The target is the putative esterase Ta0293 from Thermoplasma acidophilum.

Target sequence: MFDGEDLKKIFAMDGFLRNIEFEVSYISEGSIEIKVPLKENLMRVGDIMNGGAIMAISDAIGGLTVMTYGSVINQVTVNFNTEFIRPIGTGPVIFRSSMVRIGKNIAYVDVAAIDGNGQLCSKSMGTYYIYR

Starting minibinder: HKEEADREQLERIRSQLDRLFSESAKDGPGSAGALRIIAKIAMSNYAMTARRLGATNDEIRELLKAQAAEYLGGESHAELSRVFDALLDEVLS

In silico complex, binder last:
């Protein structure tokens, strides 16, 4: 199973995610947590975190949570839904995933975004197709 | 037209693998975890597209092994080369 240094390398090779600074809290089978400082490149007009950035980071973490299972070769997002419960204006932002269900070809992953005040600000459900 | 797009995708994936192998060779054994994840994804996508163009698993294996050997063929990279070979077998099995 990959570790936090590996996760850094994975993000660094991605054309979009390489622009996101983060710290890894933990990586375990079925759950990943990272902390993302609110840098200017993540903010929208009005000085809150860009909703698209929230979705992109949540989806990236969700898909990589599927990859914490050693039998998985690849995964692709089939569906991704986010509830934007509260604007995120204070960092660092915690993105925490939990495997809801992993089957032979489909995985469901929950991803929460929690602001610097400890408040739940978004909740996402990702559905991923699994290639074995 | 579709065939041309597939060939362009194969070129992009091979460029991703070039970068991965180059970084792995520079970083040494500590990069094996990233190699396992990124190489599995890239090789899986490569194989799917190459098969659409009529390539066999043996042809795909030979090509990707030759590419990896350009970066990981030396004795100092023997561990990473073994990791890659095992991953390639896993992806193509």
């Amino acid at each position: 199973m990959f570790d936090g240094e590996d996760l850094k390398k994975i993000f660094a090779m991605d054309g979009f995610l390489r622009n996101i600074e983060f710290e890894v809290s933990y990586i375990s089978e079925g759950s990943i947590e990272i902390k993302v400082p609110l840098k200017e490149n993540l903010m929208r007009v009005g000085d809150i975190m860009n909703g698209g950035a929230i979705m992109a980071i949540s989806d990236a973490i969700g898909g990589l949570t599927v990859m914490t299972y050693g039998s998985v070769i690849n995964q692709v997002t089939v569906n991704f839904n986010t509830e934007f419960i509260r604007p995120i204006g204070t960092g660092p932002v915690i993105f925490r995933s939990s495997m809801v269900r992993i089957g032979k070809n489909i995985a469901y992953v929950d991803v929460a975004a929690i602001d610097g005040n400890g408040q739940l600000c978004s909740k996402s459900m990702g559905t991923y197709y699994i290639y074995r | 037209h579709k065939e041309e797009a597939d060939r362009e995708q194969l070129e992009r994936i091979r460029s991703q693998l070039d970068r991965l192998f180059s970084e792995s060779a520079k970083d040494g054994p500590g990069s094996a975890g990233a190699l396992r994840i990124i190489a599995k994804i890239a090789m899986s996508n490569y194989a799917m597209t190459a098969r659409r163009l009529g390539a066999t698993n043996d042809e795909i294996r030979e090509l990707l092994k030759a590419q990896a050997a350009e970066y990981l063929g030396g004795e100092s990279h023997a561990e990473l080369s073994r990791v890659f070979d095992a991953l390639l077998d896993e992806v193509l099995s």

Every structure and binding effect described here is a computed prediction, and none has been measured.

## Mutant 1

Q: Do D27W, S44W and E90N leave the target bound more firmly than the starting design does?

A: No, predicted binding is about as firm. In helix 1, D27W trades a salt bridge with target K9 for packing against target K9 and M13. In helix 2, S44W lays a large ring against target I73 and Y131, while in helix 4, E90N mostly lets go of that isoleucine. Gains and losses may cancel, and the start remains the working design.

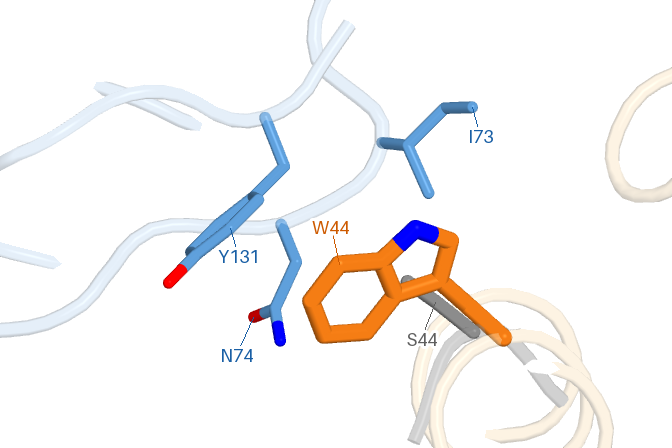
S44W beside target I73, N74 and Y131, with the old side chain in gray, the new one in orange and target residues in blue. Dashes in these pictures mark polar contacts in a single prediction; the discussion ignores those that don't recur across predictions.

## Mutant 2

Q: Following I13L, S15R and I38L, how does the binder compare with the working design?

A: It is predicted to bind comparably, so the swaps are set aside. Binder positions 13 and 15, in helix 1, make no lasting contact with the target before or after. In helix 2, I38L moves a branch of the side chain but keeps its greasy partners, target I10 and M13.

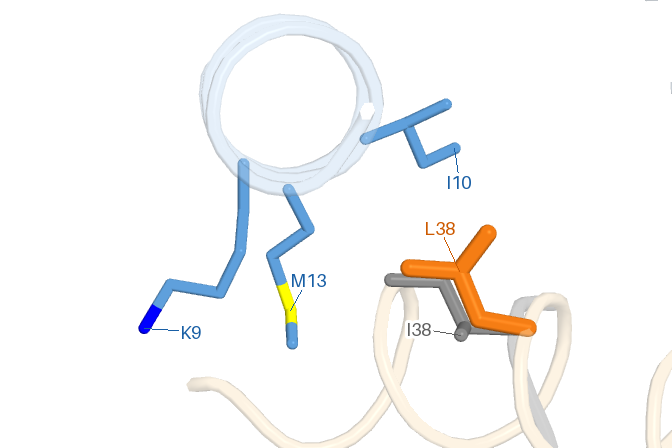
I38L with target K9, I10 and M13.

## Mutant 3

Q: Is binding preserved, improved or reduced following R19L and G30Q?

A: Probably reduced, by the prediction, and neither swap is kept. Binder R19, in helix 1, hydrogen-bonds to the backbone of target M13 but sits near the like charge of target R18. Leucine gives up both the bond and the charge, resting against that methionine instead. G30Q, in helix 2, only grazes target D6. The lost bond may outweigh the relief from repulsion.

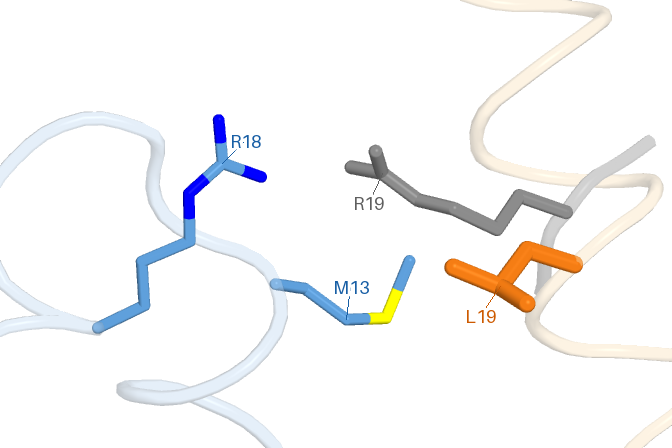
R19L with target M13 and R18.

## Mutant 4

Q: Is the I37V, I41M and E79V mutant better, worse or the same for binding?

A: Better, as modelled, and it becomes the working design. Both helix 2 positions keep their partners: binder V37 meets target F2, I10 and M67, and binder M41 meets target M67 and N74. E79V, in helix 4, has no steady contact. A smaller valine and a flexible methionine may fit the same surface more comfortably, though no single swap can take the credit.

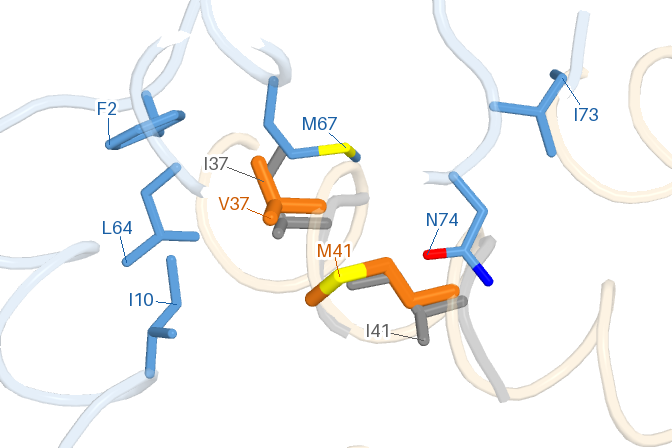
I37V and I41M with target F2, I10, M67 and N74.

## Mutant 5

Q: Do I38L and S93Q improve binding, or are they a liability?

A: They improve predicted binding, and both carry forward. Leucine at binder position 38 lies against target I10 and M13, just as isoleucine does. At the binder's C-terminus, the new glutamine brushes target R132. These small changes do not explain the gain. Since I38L is also part of the neutral mutant 2, its effect may depend on the swaps around it.

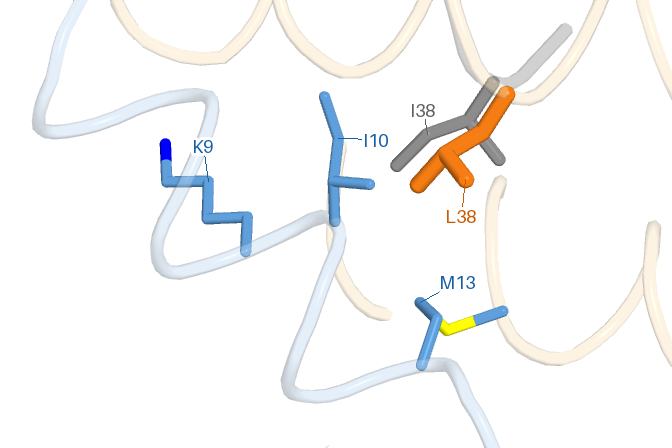
I38L beside target K9, I10 and M13.

## Mutant 6

Q: Do V37I, A42L and A86E leave the target held more firmly?

A: No, the predicted hold is less firm, and the working design stands. V37I keeps target F2 and I10 and adds contact with target M67. Further along helix 2, A42L just reaches target M13, while A86E in helix 4 finds no partner. Extra bulk on helix 2 may disturb the fit, but the contacts show no clear cause.

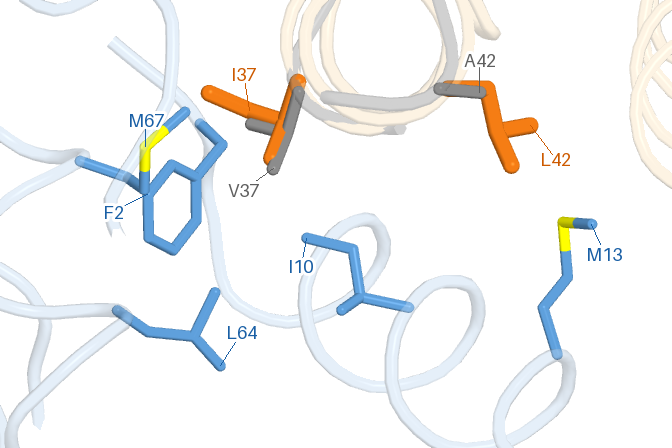
V37I and A42L with target F2, I10, M13 and M67.

## Mutant 7

Q: After K65Q and E90Q, how does binding compare with the working design?

A: It is predicted to be slightly better, and both swaps stay. K65Q, in helix 3, has no steady target contact. E90Q keeps its packing against target I73 and adds a hydrogen bond to the backbone of target G70. Glutamine can donate a hydrogen to a backbone carbonyl, which charged glutamate cannot, so it may suit this loop better. Binder K40 and Q93 also gain bonds, to the backbones of target G70 and R132 respectively.

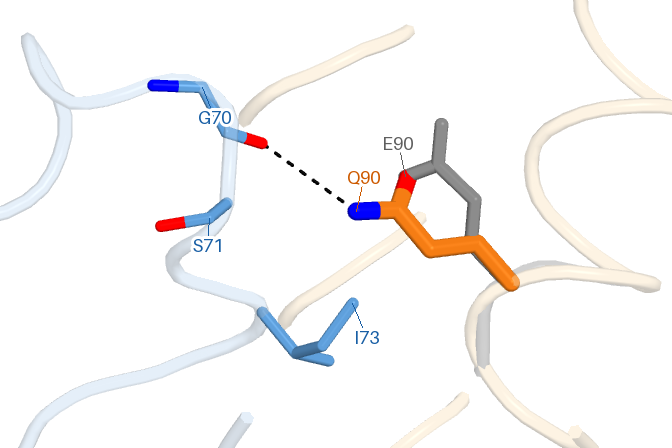
E90Q with target G70, S71 and I73.

## Mutant 8

Q: Is binding preserved, improved or reduced by S15R and G30S?

A: Preserved, in the prediction, so the working design is unchanged. S15R again finds no target partner. G30S turns a glancing contact into hydrogen bonds with target K9, through both backbone and side chain. Meanwhile, binder K40 and Q93 lose their bonds to target G70 and R132, which may offset the gain.

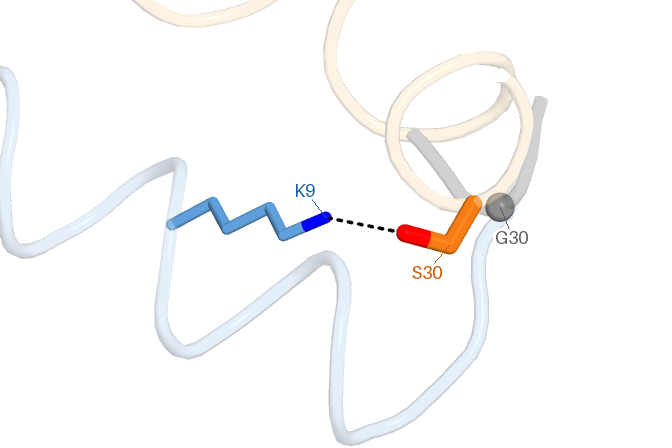
G30S with target K9.

## Mutant 9

Q: Is the L20W, K40L and M41Y mutant better, worse or the same as the working design?

A: Far worse in computed binding, and it is dropped. K40L still leans on target I73, but leucine cannot make lysine's hydrogen bonds to the backbone of target G70 and V72. M41Y keeps its packing partners while exchanging a bond to target N74 for one to target Q75. In helix 1, L20W adds packing against target K9 and M13. The lost loop bonds and a rigid ring in place of methionine are both plausible costs.

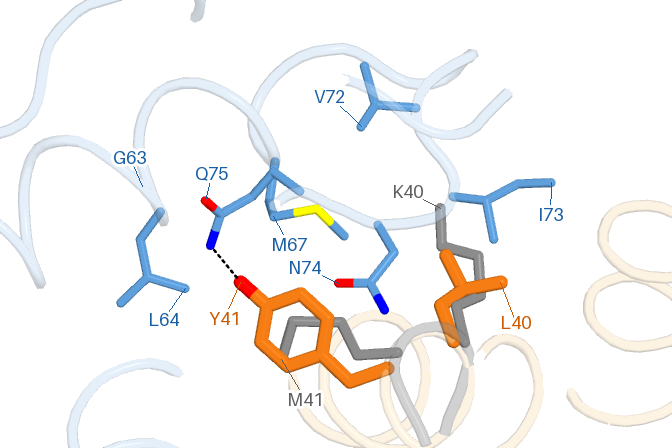
M41Y and K40L with target M67, V72, I73, N74 and Q75.

## Mutant 10

Q: Do E11R and M41Q help binding, or are they a liability?

A: They are a large predicted liability, and neither is kept. E11R, in helix 1, has no steady target contact. M41Q still reaches target M67 and N74, now bonding to the latter through its side chain, while binder Q90 and Q93 lose their bonds to the target backbone. Glutamine is near methionine in size but polar, so it may sit poorly against greasy target M67. An effect of the charge reversal at binder position 11 cannot be excluded.

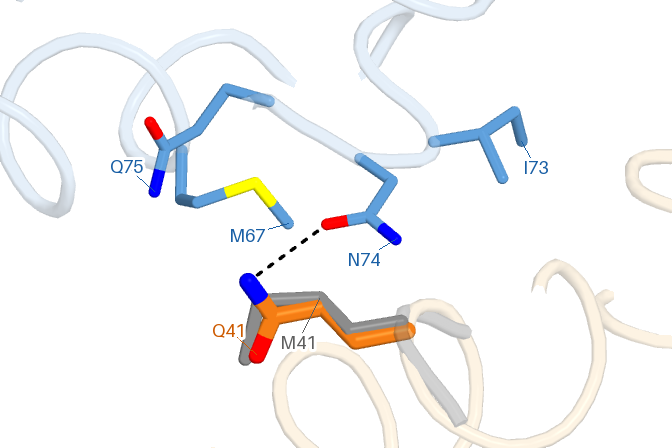
M41Q with target M67, I73, N74 and Q75.

## Mutant 11

Q: Is the target bound more firmly with S31D and Q90W?

A: No, less firmly in the model, so both are discarded. S31D, in helix 2, forms a salt bridge with target K9 but also brings negative charge close to target E5 and D6. Q90W spreads over target S71, V72 and I73 and gives up its bond to target G70. Binder K40 and Q93 each lose a bond too. Repulsion and lost hydrogen bonds may cost more than the new contacts repay.

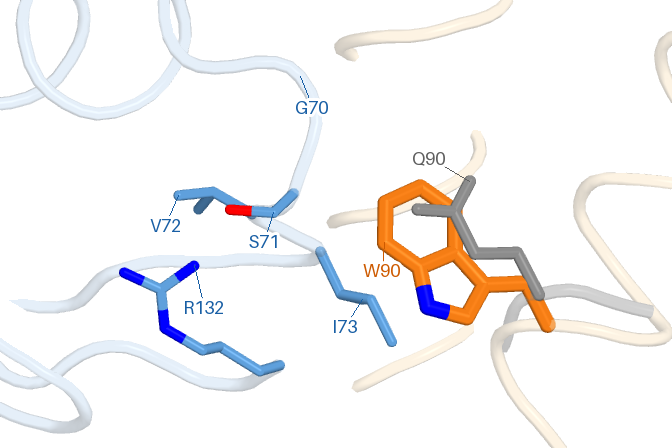
Q90W with target G70, S71, V72 and I73.

## Mutant 12

Q: Following K40V and M48V, how does the binder compare with the working design?

A: It is predicted to bind far worse and is set aside. Both swaps shorten side chains on helix 2. K40V still touches target I73 but cannot bond to the backbone of target G70 and V72, and M48V no longer reaches target Y131. Binder V37 and M41 also come away from target M67. Valine is a poor helix former as well, which may add to the damage.

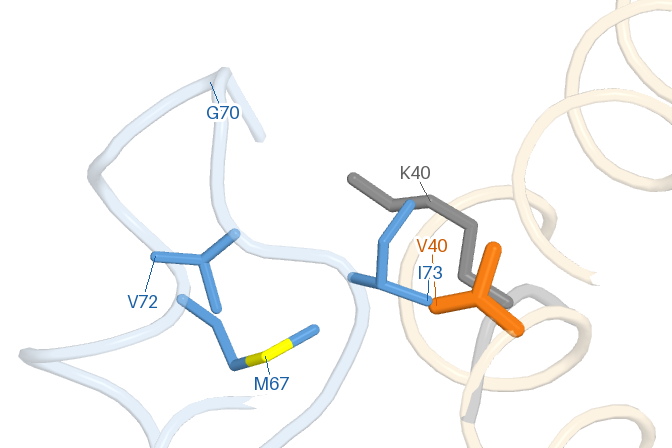
K40V with target M67, G70, V72 and I73.

## Mutant 13

Q: Is binding preserved, improved or reduced following S15R, G30S and L87A?

A: Greatly improved, by the prediction, and all three join the working design. Mutant 8 makes the first two swaps on the same background to little effect, so L87A makes the difference, at least in their company.

Yet binder position 87, in helix 4, has no steady target contact with either side chain, and binder S30 only skims target D6 and K9. Elsewhere, binder D27 gains packing against target K9 and binder Q90 bonds to the backbone of target S71, while binder N45 and Q93 each lose a hydrogen bond. A smaller residue may let the helices settle differently, but the contacts do not account for so large a gain.

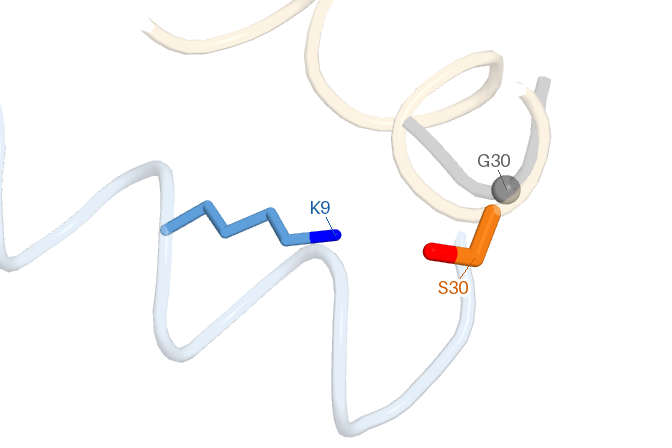
G30S beside target K9.

## Mutant 14

Q: Is the L35F and L38I mutant better, worse or the same for binding?

A: Worse, as computed, so both leucines stay. L35F, in helix 2, makes no lasting target contact, and L38I keeps target I10 and M13. Binder D27 and S44 lose packing against target K9 and N74 respectively, although binder N45 regains its bond to the latter. Together with mutant 5, this hints that leucine fits position 38 better in this background, but neither mutant isolates it.

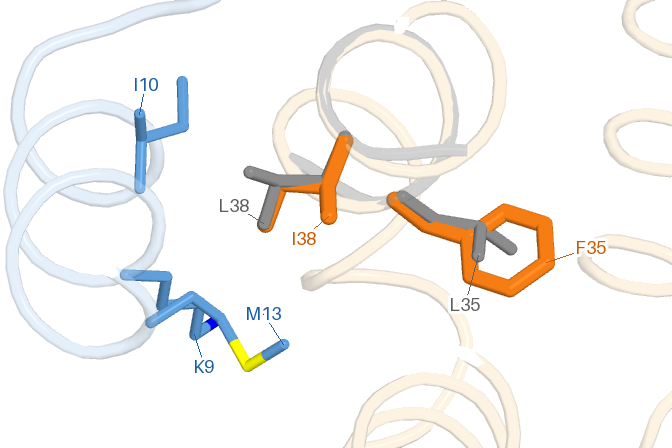
L38I and L35F with target K9, I10 and M13.

## Mutant 15

Q: Do D27E, S44Q and V91S improve binding, or are they a liability?

A: They are a predicted liability and are not kept. D27E preserves the salt bridge with target K9, and V91S, in helix 4, stays at the fringe of target I73. S44Q reaches target I73 and Y131 and bonds to target N74. However, binder M48 loses target Y131, and binder K40 and Q90 each lose a bond to the target loop. The longer glutamine may gain its contacts at its neighbors' expense.

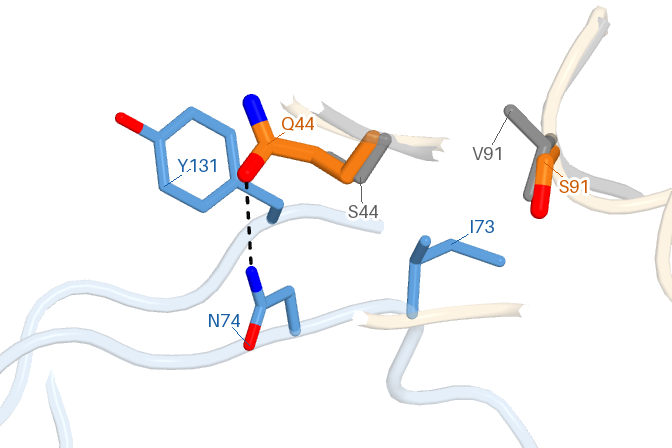
S44Q and V91S with target I73, N74 and Y131.

## Mutant 16

Q: Do S44K, N45A and V91F leave the target bound more firmly than the working design does?

A: No, predicted binding is far weaker, and the working design stands. S44K shifts from target N74 to target Y131, N45A gives up a faint contact with target N74, and V91F settles against target I73. Binder M48 again loses the tyrosine, while binder K40 and M41 lose bonds to target G70 and N74 respectively. The larger side chains may be displacing established contacts along these strands.

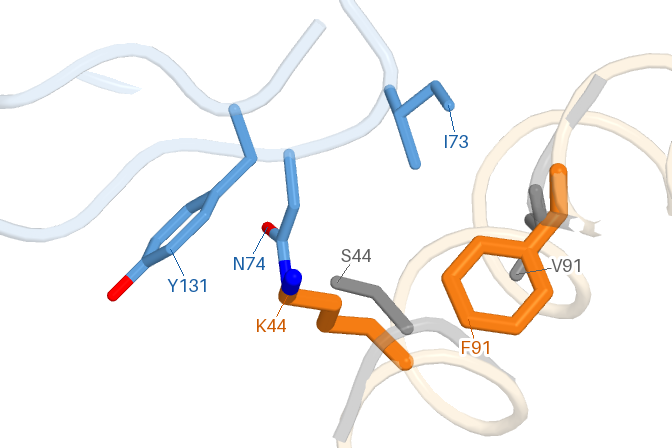
S44K and V91F with target I73, N74 and Y131.

## Mutant 17

Q: With V37W and V91W, how does binding compare with the working design?

A: It is predicted to be far worse, and both are dropped. Binder V37 nestles against target F2 and I10, and binder V91 lightly touches target I73. The mutant cannot be placed reliably on the target, so its contacts are unknown. Tryptophan may simply be too large for position 37, though either swap could be responsible.

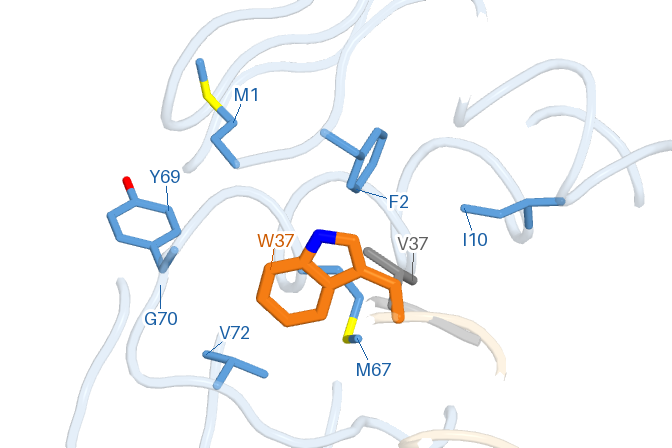
V37W with target F2, I10, M67 and nearby residues.

## Mutant 18

Q: Is binding preserved, improved or reduced after Q9R and N45E?

A: Preserved, as modelled, and the working design stays as it is. Q9R, in helix 1, has no steady target partner. N45E remains marginal, brushing target N74 and V76, which may be why it tolerates a charge. Binder D27 loses its packing against target K9 with no evident net cost.

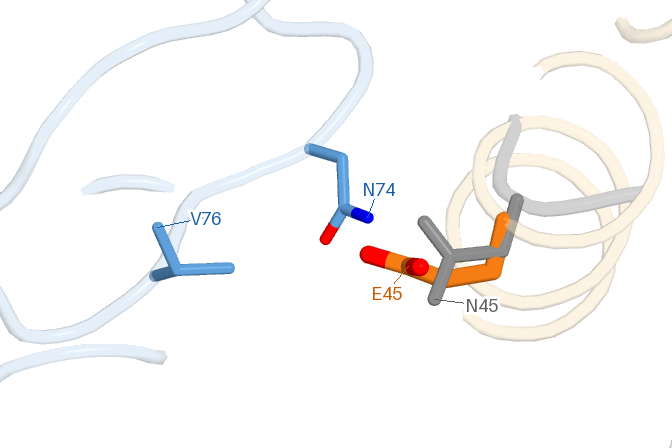
N45E with target N74 and V76.

## Mutant 19

Q: Is the Q9R and H77N mutant better, worse or the same as the working design?

A: About the same in predicted binding, so neither swap is adopted. Binder position 9 in helix 1 and position 77 in a loop make no lasting target contact before or after, which fits the neutral result.

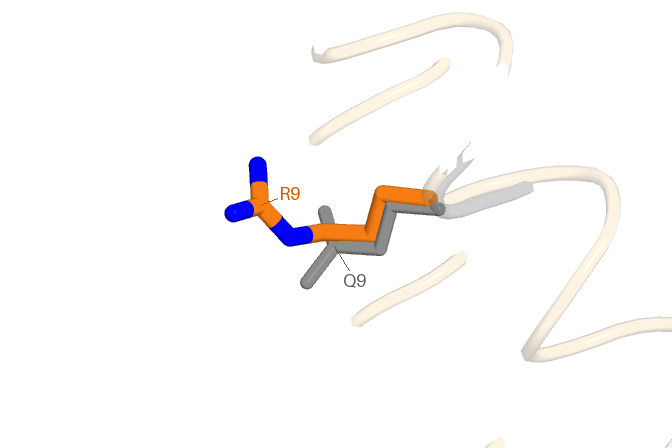
Q9R, with no target residue close enough to be drawn.

## What this target wants

The best design overall is mutant 13, which is predicted to bind far better than the start and has a confidently modelled interface. It carries S15R, G30S, I37V, I38L, I41M, K65Q, E79V, L87A, E90Q and S93Q.

Final sequence: HKEEADREQLERIRRQLDRLFSESAKDGPSSAGALRVLAKMAMSNYAMTARRLGATNDEIRELLQAQAAEYLGGESHAVLSRVFDAALDQVLQ

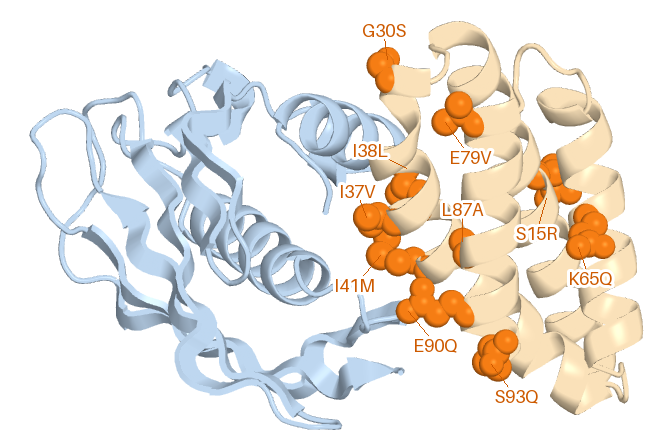
The whole final complex, with the target in pale blue, the binder in pale orange and side chains that differ from the start as orange spheres.

The predictions favor a hydrophobic face of moderate bulk on binder helix 2: valine at 37 against target F2 and I10, leucine at 38 against target I10 and M13, methionine at 41 against target M67 and N74, and methionine at 48 reaching target Y131.

Around that face, they favor matched polar groups. Binder K40 and Q90 donate hydrogen bonds to the backbone of the target loop from G70 to V72, and both rest against target I73. Along the target's helix, binder D27 pairs with target K9, and small binder A34 sits close enough for its backbone to bond to target D6. Alanine is also favored over leucine at binder position 87, apparently through an indirect effect.

The swaps to avoid are inferred from mutants with several changes each. Predicted binding falls in mutants with a hydrophobic replacement for binder K40, glutamine or tyrosine at 41, a larger residue than valine at 37, valine at 48, or aspartate at 31 together with tryptophan at 90. Serine is the safer choice at 44: tryptophan is tolerated in the starting design, but the glutamine and lysine mutants both lose the contact between binder M48 and target Y131. Overall, the predictions favor keeping the hydrophobic fit and loop hydrogen bonds intact over adding bulk to reach more of the target.